The antibody Fv studied here covers a mostly helical surface of a DUF2007 domain-containing protein from Methylocystaceae. That surface combines a largely nonpolar helix face, nearby glutamates and a short glycine turn. All structures and outcomes come from computer prediction, and none has been measured.

Target sequence: MQEILRSNDAVLLSFVQATLTAEGVEHMVVDANMSVMQGSLGILAARVLVPDDQEARARRVLSESGIAHELRPPTP

Starting design: VH: QVQLVQSGAEVKKPGSSVKVSCKASGGDFNKYIVSWVRQAPGQGLEWMGGIILLNGFANYAQKFQGRVTITADESTSTAYMELSSLRSEDTAVYYCARPHLRLRFGKQIWGQGTMVTVSS VL: DIQMTQSPSTLSASVGDRVTITCRASRDIYKLLAWYQQKPGKAPKLLIYLASRLESGVPSRFSGSGSGTEFTLTISSLQPDDFATYYCQQLGYYLSWTFGGGTKVEIK

Modelled complex:
């Protein structure tokens, strides 16, 4: 699993999930419920993870949607 | 081929509510976002809010926060926009639209519009 | 919410003219901007998305440029069919839209 994006923006996270689902890219969002629990005092961050063999495809799909600037740099 | 068909024109009294429907035909319902845009006579376009049909997540323009509710029913492929506490300034044509996410989802499409008239 | 400032509000032009319409965002929106054409009594029609990408079926005389906060729609040679009102729109993550005030392109 590779982390391709980390955000506390619910609109961005919802768009990313919908886009990856529509393209048939396996993905997983972690720490989303922690963001709700942390409300007024915590850092609201969720991580979008994809399988290693789908990372390039996921990054391409999201970059073509105009949000390349939101993606984490690839891990070597 | 995806089409968006909206409910018919409505005449409402001030202080009441209106609920406009937008039915999608064809295509994969789960892959769509539906946005709601209105246009008062002689005026520009005004975004009201939108919804992700996959999970029901809705986002609203600040101006309409608290007065607008956008929902969807996956079983009928229909999105709804409800605007409460109507005023004469809410007289407008209300459009639903599916934004262009990617080339794979085809062209952006708009419903035909629903005229809502608010008068005493 | 992002504010979109569009100029001019009205533009008079002749067939064959090069027409330029500008749009300014209140903050950096990267390339998340679209352009629309609207004729009276009709729904808006998407022309350009992601600042510079032409929607399918849109004539190549339409082009878009810009990023960040400053964007331009250009019609290289105005045709009779192009007399309409044009709107810029901040795309957000396709779930948060803001329209500019519009530019009416009128026959001179």
């Amino acid at each position: 699993m590779q982390e391709i994006l980390r955000s506390n923006d619910a609109v961005l996270l919802s768009f990313v999930q919908a886009t990856l689902t529509a393209e048939g890219v396996e993905h997983m969002v972690v720490d989303a419920n922690m963001s709700v629990m942390q409300g007024s005092l915590g850092i609201l961050a969720a991580r979008v993870l994809v399988p290693d063999d789908q990372e390039a495809r996921a990054r391409r799909v999201l970059s073509e949607s105009g949000i390349a600037h939101e993606l984490r740099p690839p891990t070597p | 081929q995806v089409q968006l068909v909206q409910s018919g024109a409505e005449v409402k009294k001030p202080g009441s509510s209106v609920k406009v429907s937008c039915k999608a035909s064809g295509g994969d319902f789960n892959k769509y976002i539906v946005s709601w845009v209105r246009q008062a006579p002689g005026q520009g376009l005004e975004w009201m809010g939108g919804i992700i049909l996959l999970n029901g997540f809705a986002n609203y323009a600040q101006k309409f926060q608290g007065r607008v509710t956008i929902t969807a029913d996956e079983s009928t492929s229909t999105a709804y926009m409800e605007l409460s506490s109507l005023r004469s300034e809410d007289t407008a044509v209300y459009y639903c639209a599916r934004p262009h996410l990617r080339l794979r989802f085809g062209k952006q499409i708009w419903g035909q519009g629903t005229m809502v008239t608010v008068s005493s | 919410d992002i504010q979109m400032t569009q100029s001019p509000s009205t533009l008079s032009a002749s067939v064959g003219d090069r027409v330029t319409i500008t749009c300014r965002a209140s903050r950096d929106i990267y390339k998340l901007l679209a352009w629309y054409q609207q004729k009276p009594g009709k729904a808006p029609k998407l022309l350009i998305y992601l600042a510079s990408r032409l929607e399918s079926g849109v004539p190549s005389r339409f082009s878009g440029s810009g990023s960040g906060t400053e964007f331009t729609l250009t019609i290289s040679s105005l045709q009779p069919d192009d007399f309409a009102t044009y709107y810029c729109q901040q795309l957000g993550y396709y779930l948060s839209w803001t329209f500019g005030g519009g530019t009416k392109v009128e026959i001179k």

HC and LC mark the binder's heavy and light chains, and residues are numbered sequentially along each chain rather than by an antibody scheme. Each design makes one swap in the best design so far and is compared with it.

Q: HC L54, in CDR-H2, lies against target A18 and T21. What does L54→K do?

A: The swap is predicted to be deleterious. Leucine covers the small helical side chains of A18 and T21, whereas the lysine variant cannot be placed reliably on the target. A charged tip probably suits this patch poorly, since neither residue offers an opposite charge. Leucine stays.

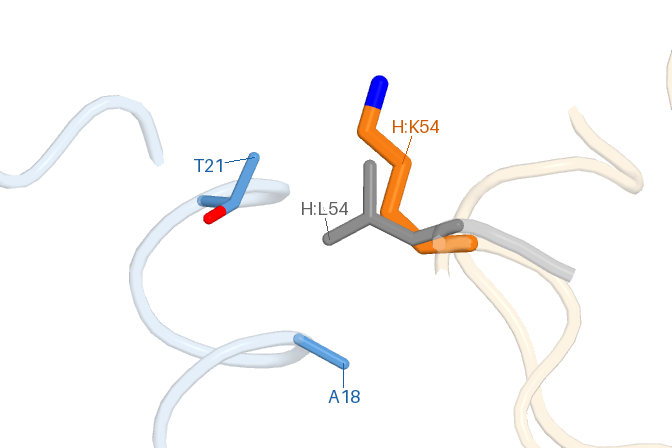
HC L54→K beside target A18 and T21, with the old side chain in gray, the new one in orange and target residues in blue. Dashes in these pictures mark polar contacts in a single prediction; the text goes by what most predictions agree on, which may be fewer bonds.

Q: Also in CDR-H2, HC F57 rests on target A10, V11 and S14. How does F57→W fare?

A: Tryptophan is predicted to be strongly deleterious, and it is dropped. The phenylalanine's packing gives way to an uncertain binding arrangement. Both side chains are aromatic, so the larger double ring may simply not fit against this part of the helix.

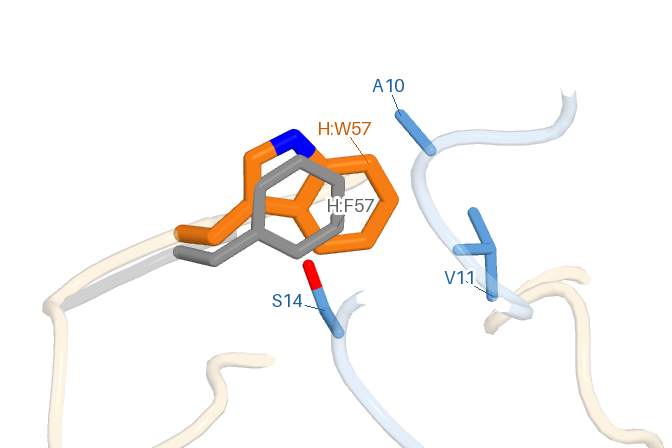
HC F57→W with target A10, V11 and S14.

Q: What follows from LC L50→V, which shortens a CDR-L2 side chain touching target S65 and G66?

A: The predicted effect is neutral. Valine makes no consistent contact with the target, and LC Y93 loses target I67. Meanwhile, HC L101 gains a backbone hydrogen bond to target S65, and HC L103 packs against S65 and bonds backbone to backbone with target E64. These gains and losses may cancel, and the starting design remains the best so far.

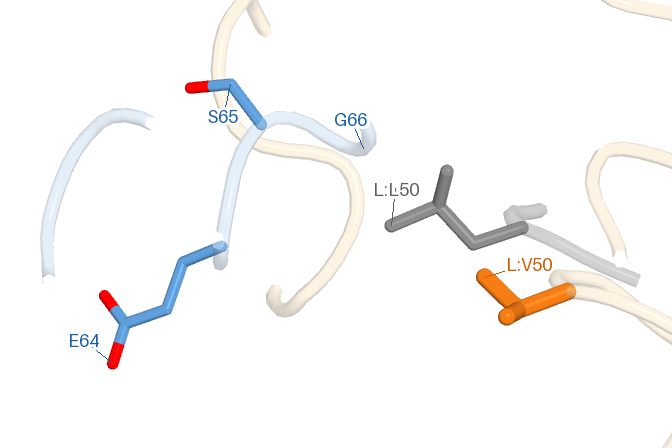
LC L50→V near target E64, S65 and G66.

Q: What is the effect of F57→M in the HC?

A: This design is predicted to be deleterious, though less so than the tryptophan one. Methionine is hydrophobic but flexible, and no dependable pose emerges to replace the ring's contacts with target A10, V11 and S14. Taken together, the swaps suggest that this site prefers phenylalanine's particular size and flat shape, so F57 is retained.

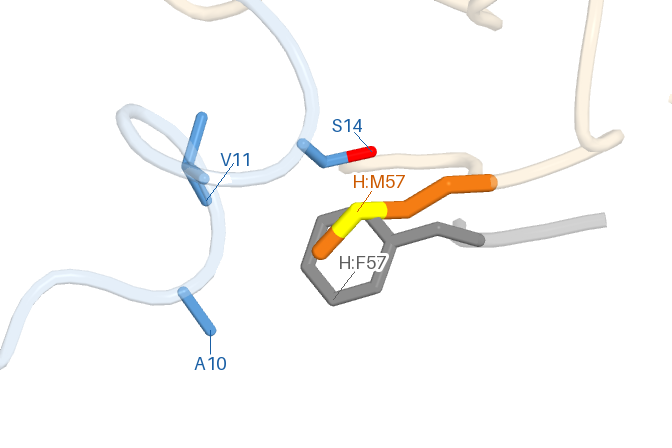
HC F57→M alongside target A10, V11 and S14.

Q: In CDR-L3, LC Y94 touches target F15 and S65 and hydrogen-bonds to the S65 backbone. What happens with Y94→V?

A: The swap is predicted to be beneficial and is carried forward. Valine keeps the nonpolar contact with F15 but gives up S65. CDR-H3 engages there instead: HC L101 makes a backbone hydrogen bond to S65, while HC L103 packs on it and pairs with the backbone of target E64. A smaller side chain may let the loops settle more closely. However, the same CDR-H3 contacts appeared with LC L50→V, so they cannot be the whole explanation.

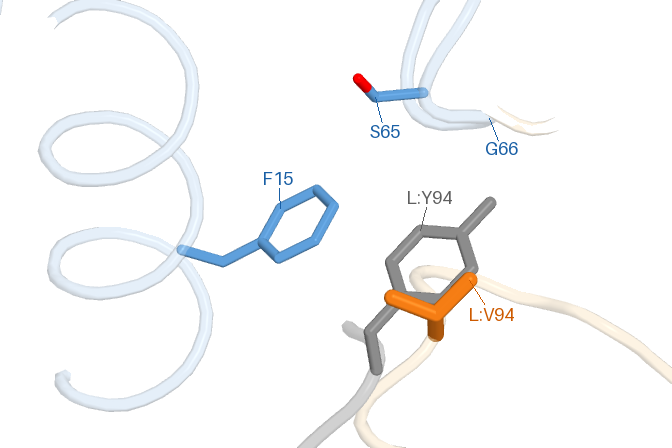
LC Y94→V with target F15, S65 and G66.

Q: Its neighbor LC Y93 now hydrogen-bonds to target D9 and lies against V11, L12, F15 and I67. How does Y93→L compare?

A: Leucine is predicted to be beneficial, and this becomes the best design so far. It has no lasting target contact of its own. Elsewhere, HC L101 gains target A18 and HC R102 forms a backbone-to-backbone hydrogen bond with target S65. The recent backbone bonds of HC L101 and L103 disappear, as does a salt bridge from HC K31 to target E23. The contacts do not clearly explain the gain, although removing a bulky ring may allow better seating.

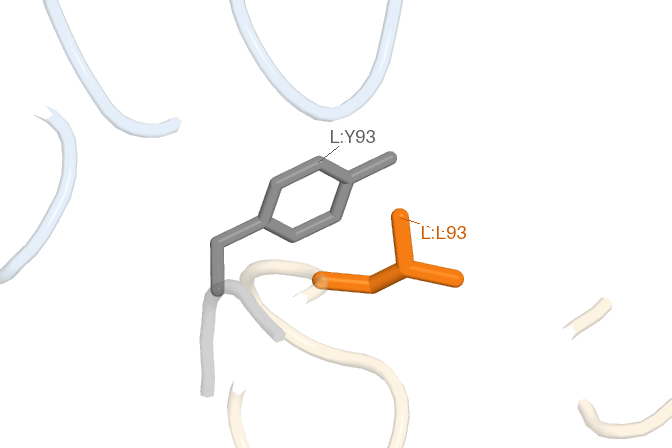
LC Y93→L, with no target residue near enough to be drawn.

Q: With L93 in place, what comes of LC V94→Y, restoring the original residue?

A: The reversal is predicted to be strongly deleterious, so valine stays. V94 by now sits against target V11, L12 and F15. Tyrosine keeps V11 and L12, reaches I67 and hydrogen-bonds to target E70, but loses F15. Valine is favored with either neighbor at position 93, which suggests that a compact fit here matters more than an added hydrogen bond.

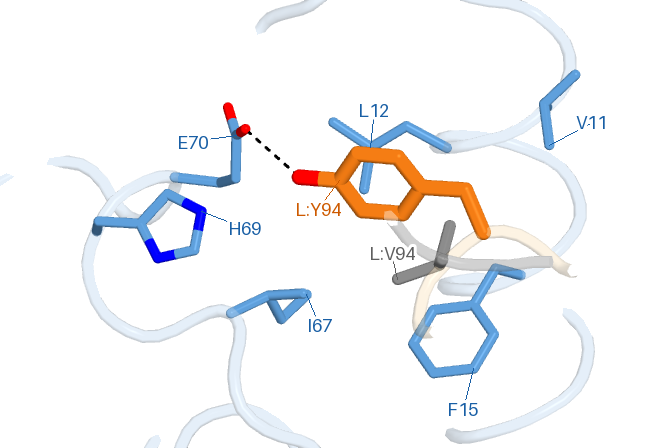
LC V94→Y among target V11, L12, F15, I67, H69 and E70.

Q: HC R102, in CDR-H3, forms salt bridges with target E23 and E64. What does R102→L do?

A: A strongly deleterious effect is predicted, and the swap is rejected. Leucine still packs against E23, V61 and E64 and also touches S65, but the salt bridges and the backbone bond to S65 are gone. The binder shifts, separating HC L101 from target A18 and LC L95 from target V11. Nonpolar packing apparently cannot replace a positive charge between these glutamates.

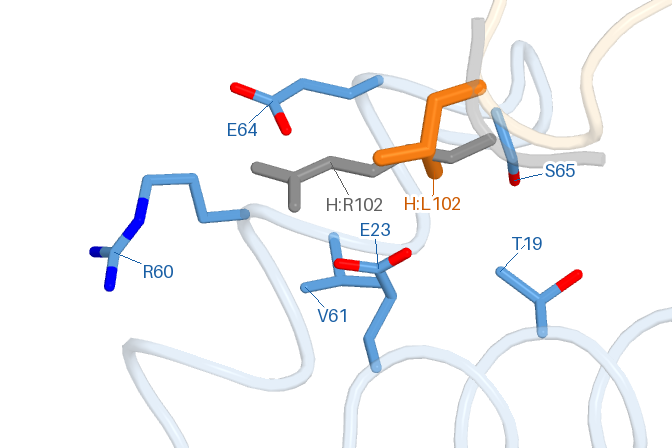
HC R102→L with target T19, E23, R60, V61, E64 and S65.

Q: In the same loop, HC R104 now lies on target F15 and hydrogen-bonds to the S65 backbone. How does R104→K fare?

A: Lysine is predicted to be strongly deleterious despite preserving the charge. It moves to target E64, making a salt bridge and a backbone hydrogen bond. As the pose shifts, HC R102 loses its bond to S65 and LC V94 leaves target V11 and L12. Arginine is kept, its advantage probably being a flat guanidinium group that can both lie against a ring and donate hydrogen bonds.

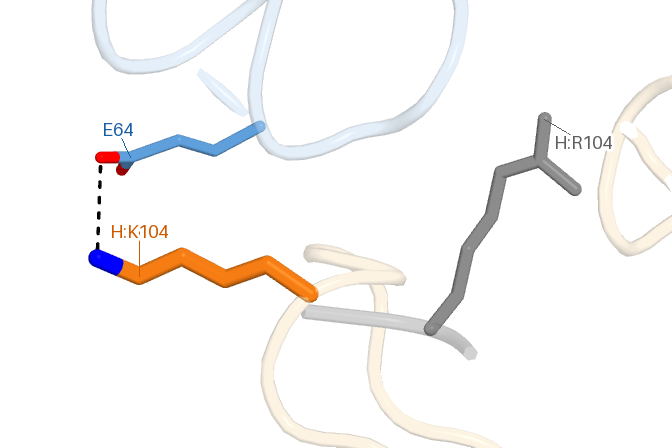
HC R104→K beside target E64.

Q: What about L101→K, at an HC CDR-H3 position that contacts target F15 and A18?

A: This swap is predicted to be strongly deleterious and is discarded. Leucine's fit on the helix face is replaced by a complex too uncertain to interpret. Burying a charge against phenylalanine and alanine is likely to be costly, echoing the result at HC L54.

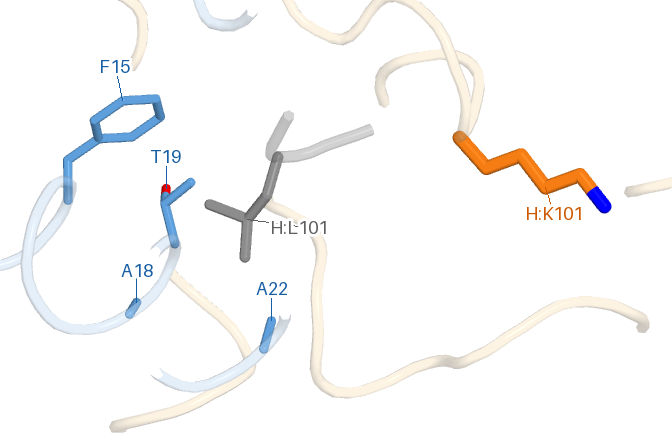
HC L101→K with target F15, A18, T19 and A22.

Q: HC L103, also in CDR-H3, only grazes target E64. What is the result of L103→H?

A: Histidine is predicted to be beneficial and joins the best design so far. It too merely brushes E64, so direct contacts do not account for the improvement. A more polar side chain might suit this position near a glutamate, or it might influence the loop's shape.

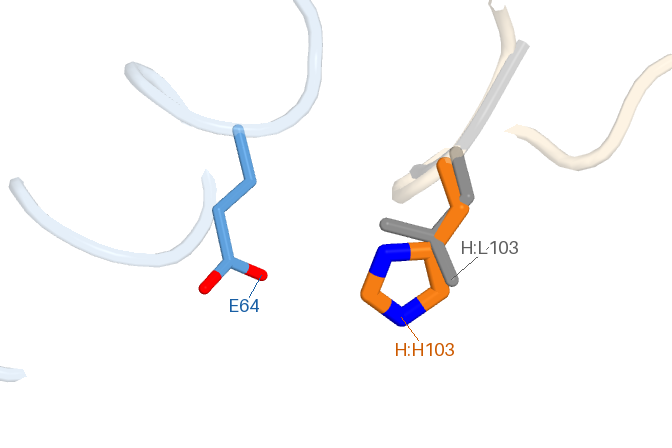
HC L103→H near target E64.

Q: Further along CDR-H3, HC F105 now covers target S65 and G66. What does F105→H do?

A: Here histidine is predicted to be strongly deleterious, leaving F105 in place. The variant has no trustworthy pose. Glycine leaves the backbone exposed for a ring to lie on, and the smaller, more polar imidazole may cover it less well.

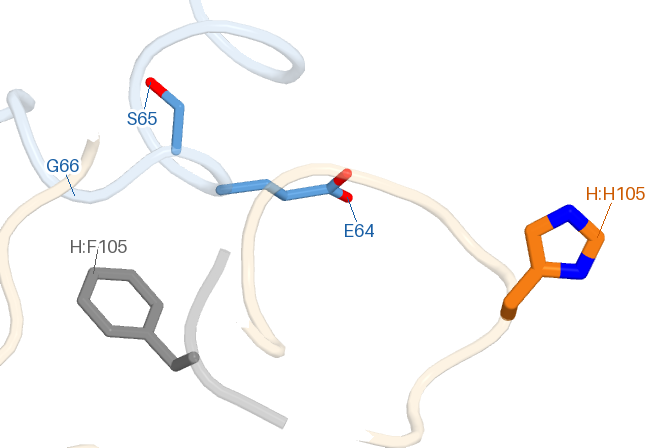
HC F105→H with target E64, S65 and G66.

Q: In CDR-L1, LC Y30 leans on target H69. How does Y30→L compare?

A: The change is predicted to be neutral and is not adopted. Leucine maintains the H69 contact, although LC L32 loses target G66. An aromatic ring seems unnecessary here.

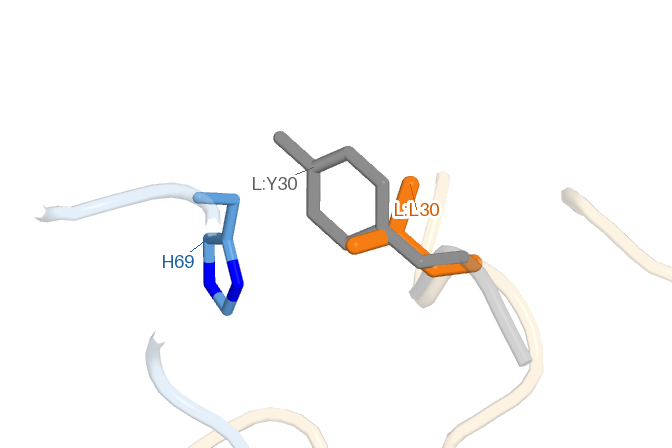
LC Y30→L beside target H69.

Q: And what does Y30→R do at the same LC position?

A: Arginine is also predicted to be neutral, so tyrosine remains. It packs against target H69 and adds a hydrogen bond to it, without an overall gain. This site appears to accept quite different chemistries.

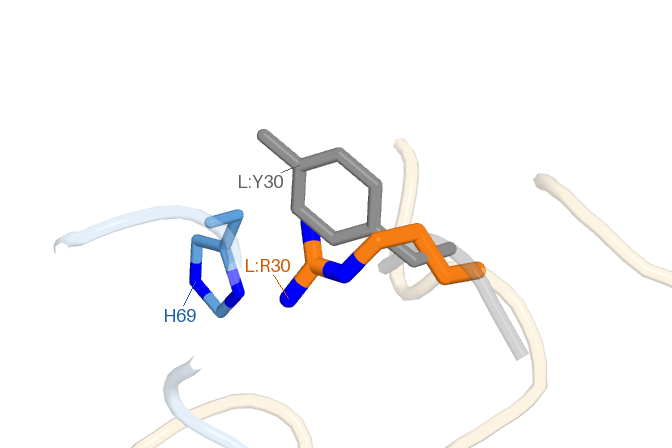
LC Y30→R beside target H69.

Q: HC I52, in CDR-H2, packs against target S14 and F15. What follows from I52→T?

A: The prediction is strongly deleterious, and isoleucine stays. Threonine holds no stable target contact, and the binder adopts a different pose. Both residues are beta-branched, so isoleucine's extra length and nonpolar surface probably help to hold the binder on this helix.

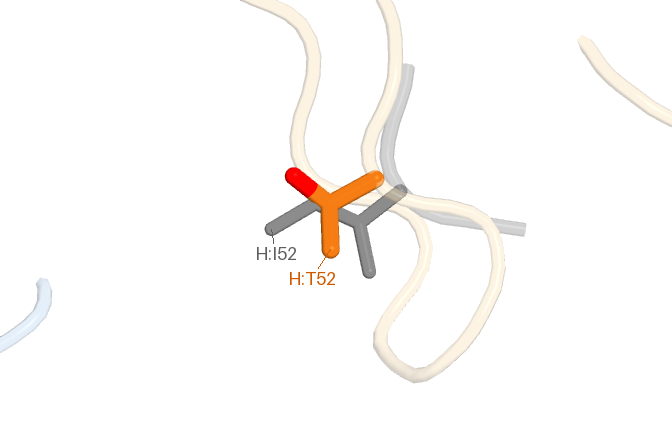
HC I52→T, with no target residue close enough to be shown.

Q: From CDR-H1, HC I33 touches target F15. How does I33→R fare?

A: The swap is predicted to be strongly deleterious and is set aside. No reliable complex is obtained with arginine. Although HC R104 lies on the same target ring, position 33 may lack room for a long, charged side chain.

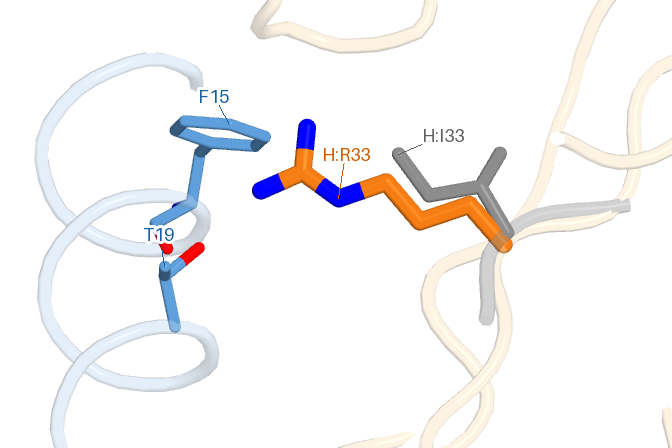
HC I33→R with target F15 and T19.

Q: HC K31, in CDR-H1, again forms a salt bridge with target E23 in the best design so far. What does K31→G do?

A: Glycine is predicted to be strongly deleterious, so lysine is retained. The swap removes the charged side chain, and the binder's placement becomes uncertain. Added loop flexibility may also contribute, since an earlier design improved while losing this salt bridge.

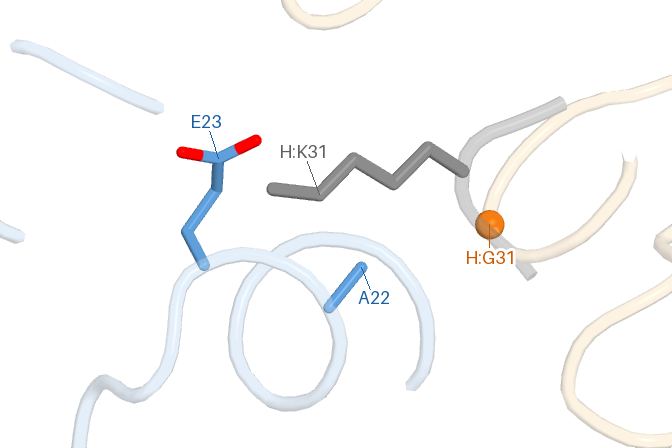
HC K31→G near target A22 and E23.

The overall best design carries LC Y94→V, LC Y93→L and HC L103→H. It is predicted to be far better than the start, with a confidently modelled interface.

Final design: VH: QVQLVQSGAEVKKPGSSVKVSCKASGGDFNKYIVSWVRQAPGQGLEWMGGIILLNGFANYAQKFQGRVTITADESTSTAYMELSSLRSEDTAVYYCARPHLRHRFGKQIWGQGTMVTVSS VL: DIQMTQSPSTLSASVGDRVTITCRASRDIYKLLAWYQQKPGKAPKLLIYLASRLESGVPSRFSGSGSGTEFTLTISSLQPDDFATYYCQQLGLVLSWTFGGGTKVEIK

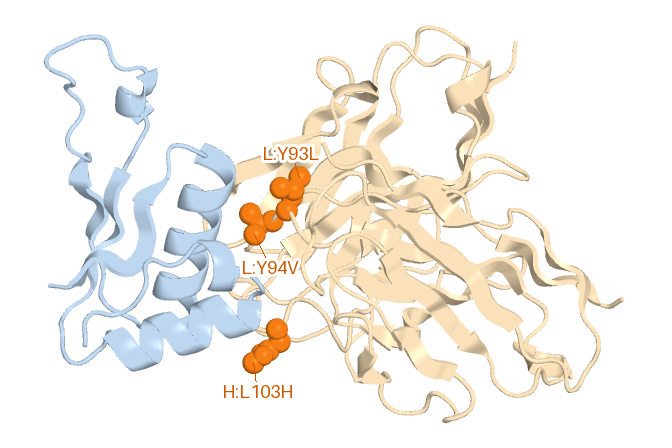
The whole final complex, with the target in pale blue, the binder in pale orange and side chains that differ from the start as orange spheres.

The predictions favor well-fitted nonpolar side chains along the target helix from V11 to T21. HC I33, I52, L101 and LC V94 surround target F15, while HC L54 covers A18 and T21 and HC F57 covers V11 and S14. They also favor HC R102 between target E23 and E64, HC K31 near E23, HC R104 bridging F15 and the S65 backbone, and HC F105 over S65 and G66. Leucine at LC 93 and histidine at HC 103 are preferred despite little direct contact, and LC 30 and 50 tolerate the swaps tried.

The predictions disfavor new charges at HC 33, 54 and 101, tyrosine at LC 93 or 94, and loss of the basic side chains facing the glutamates. Even similar-looking replacements at HC 52, 57, 104 and 105 are best avoided, as shape seems to matter there as much as chemical class.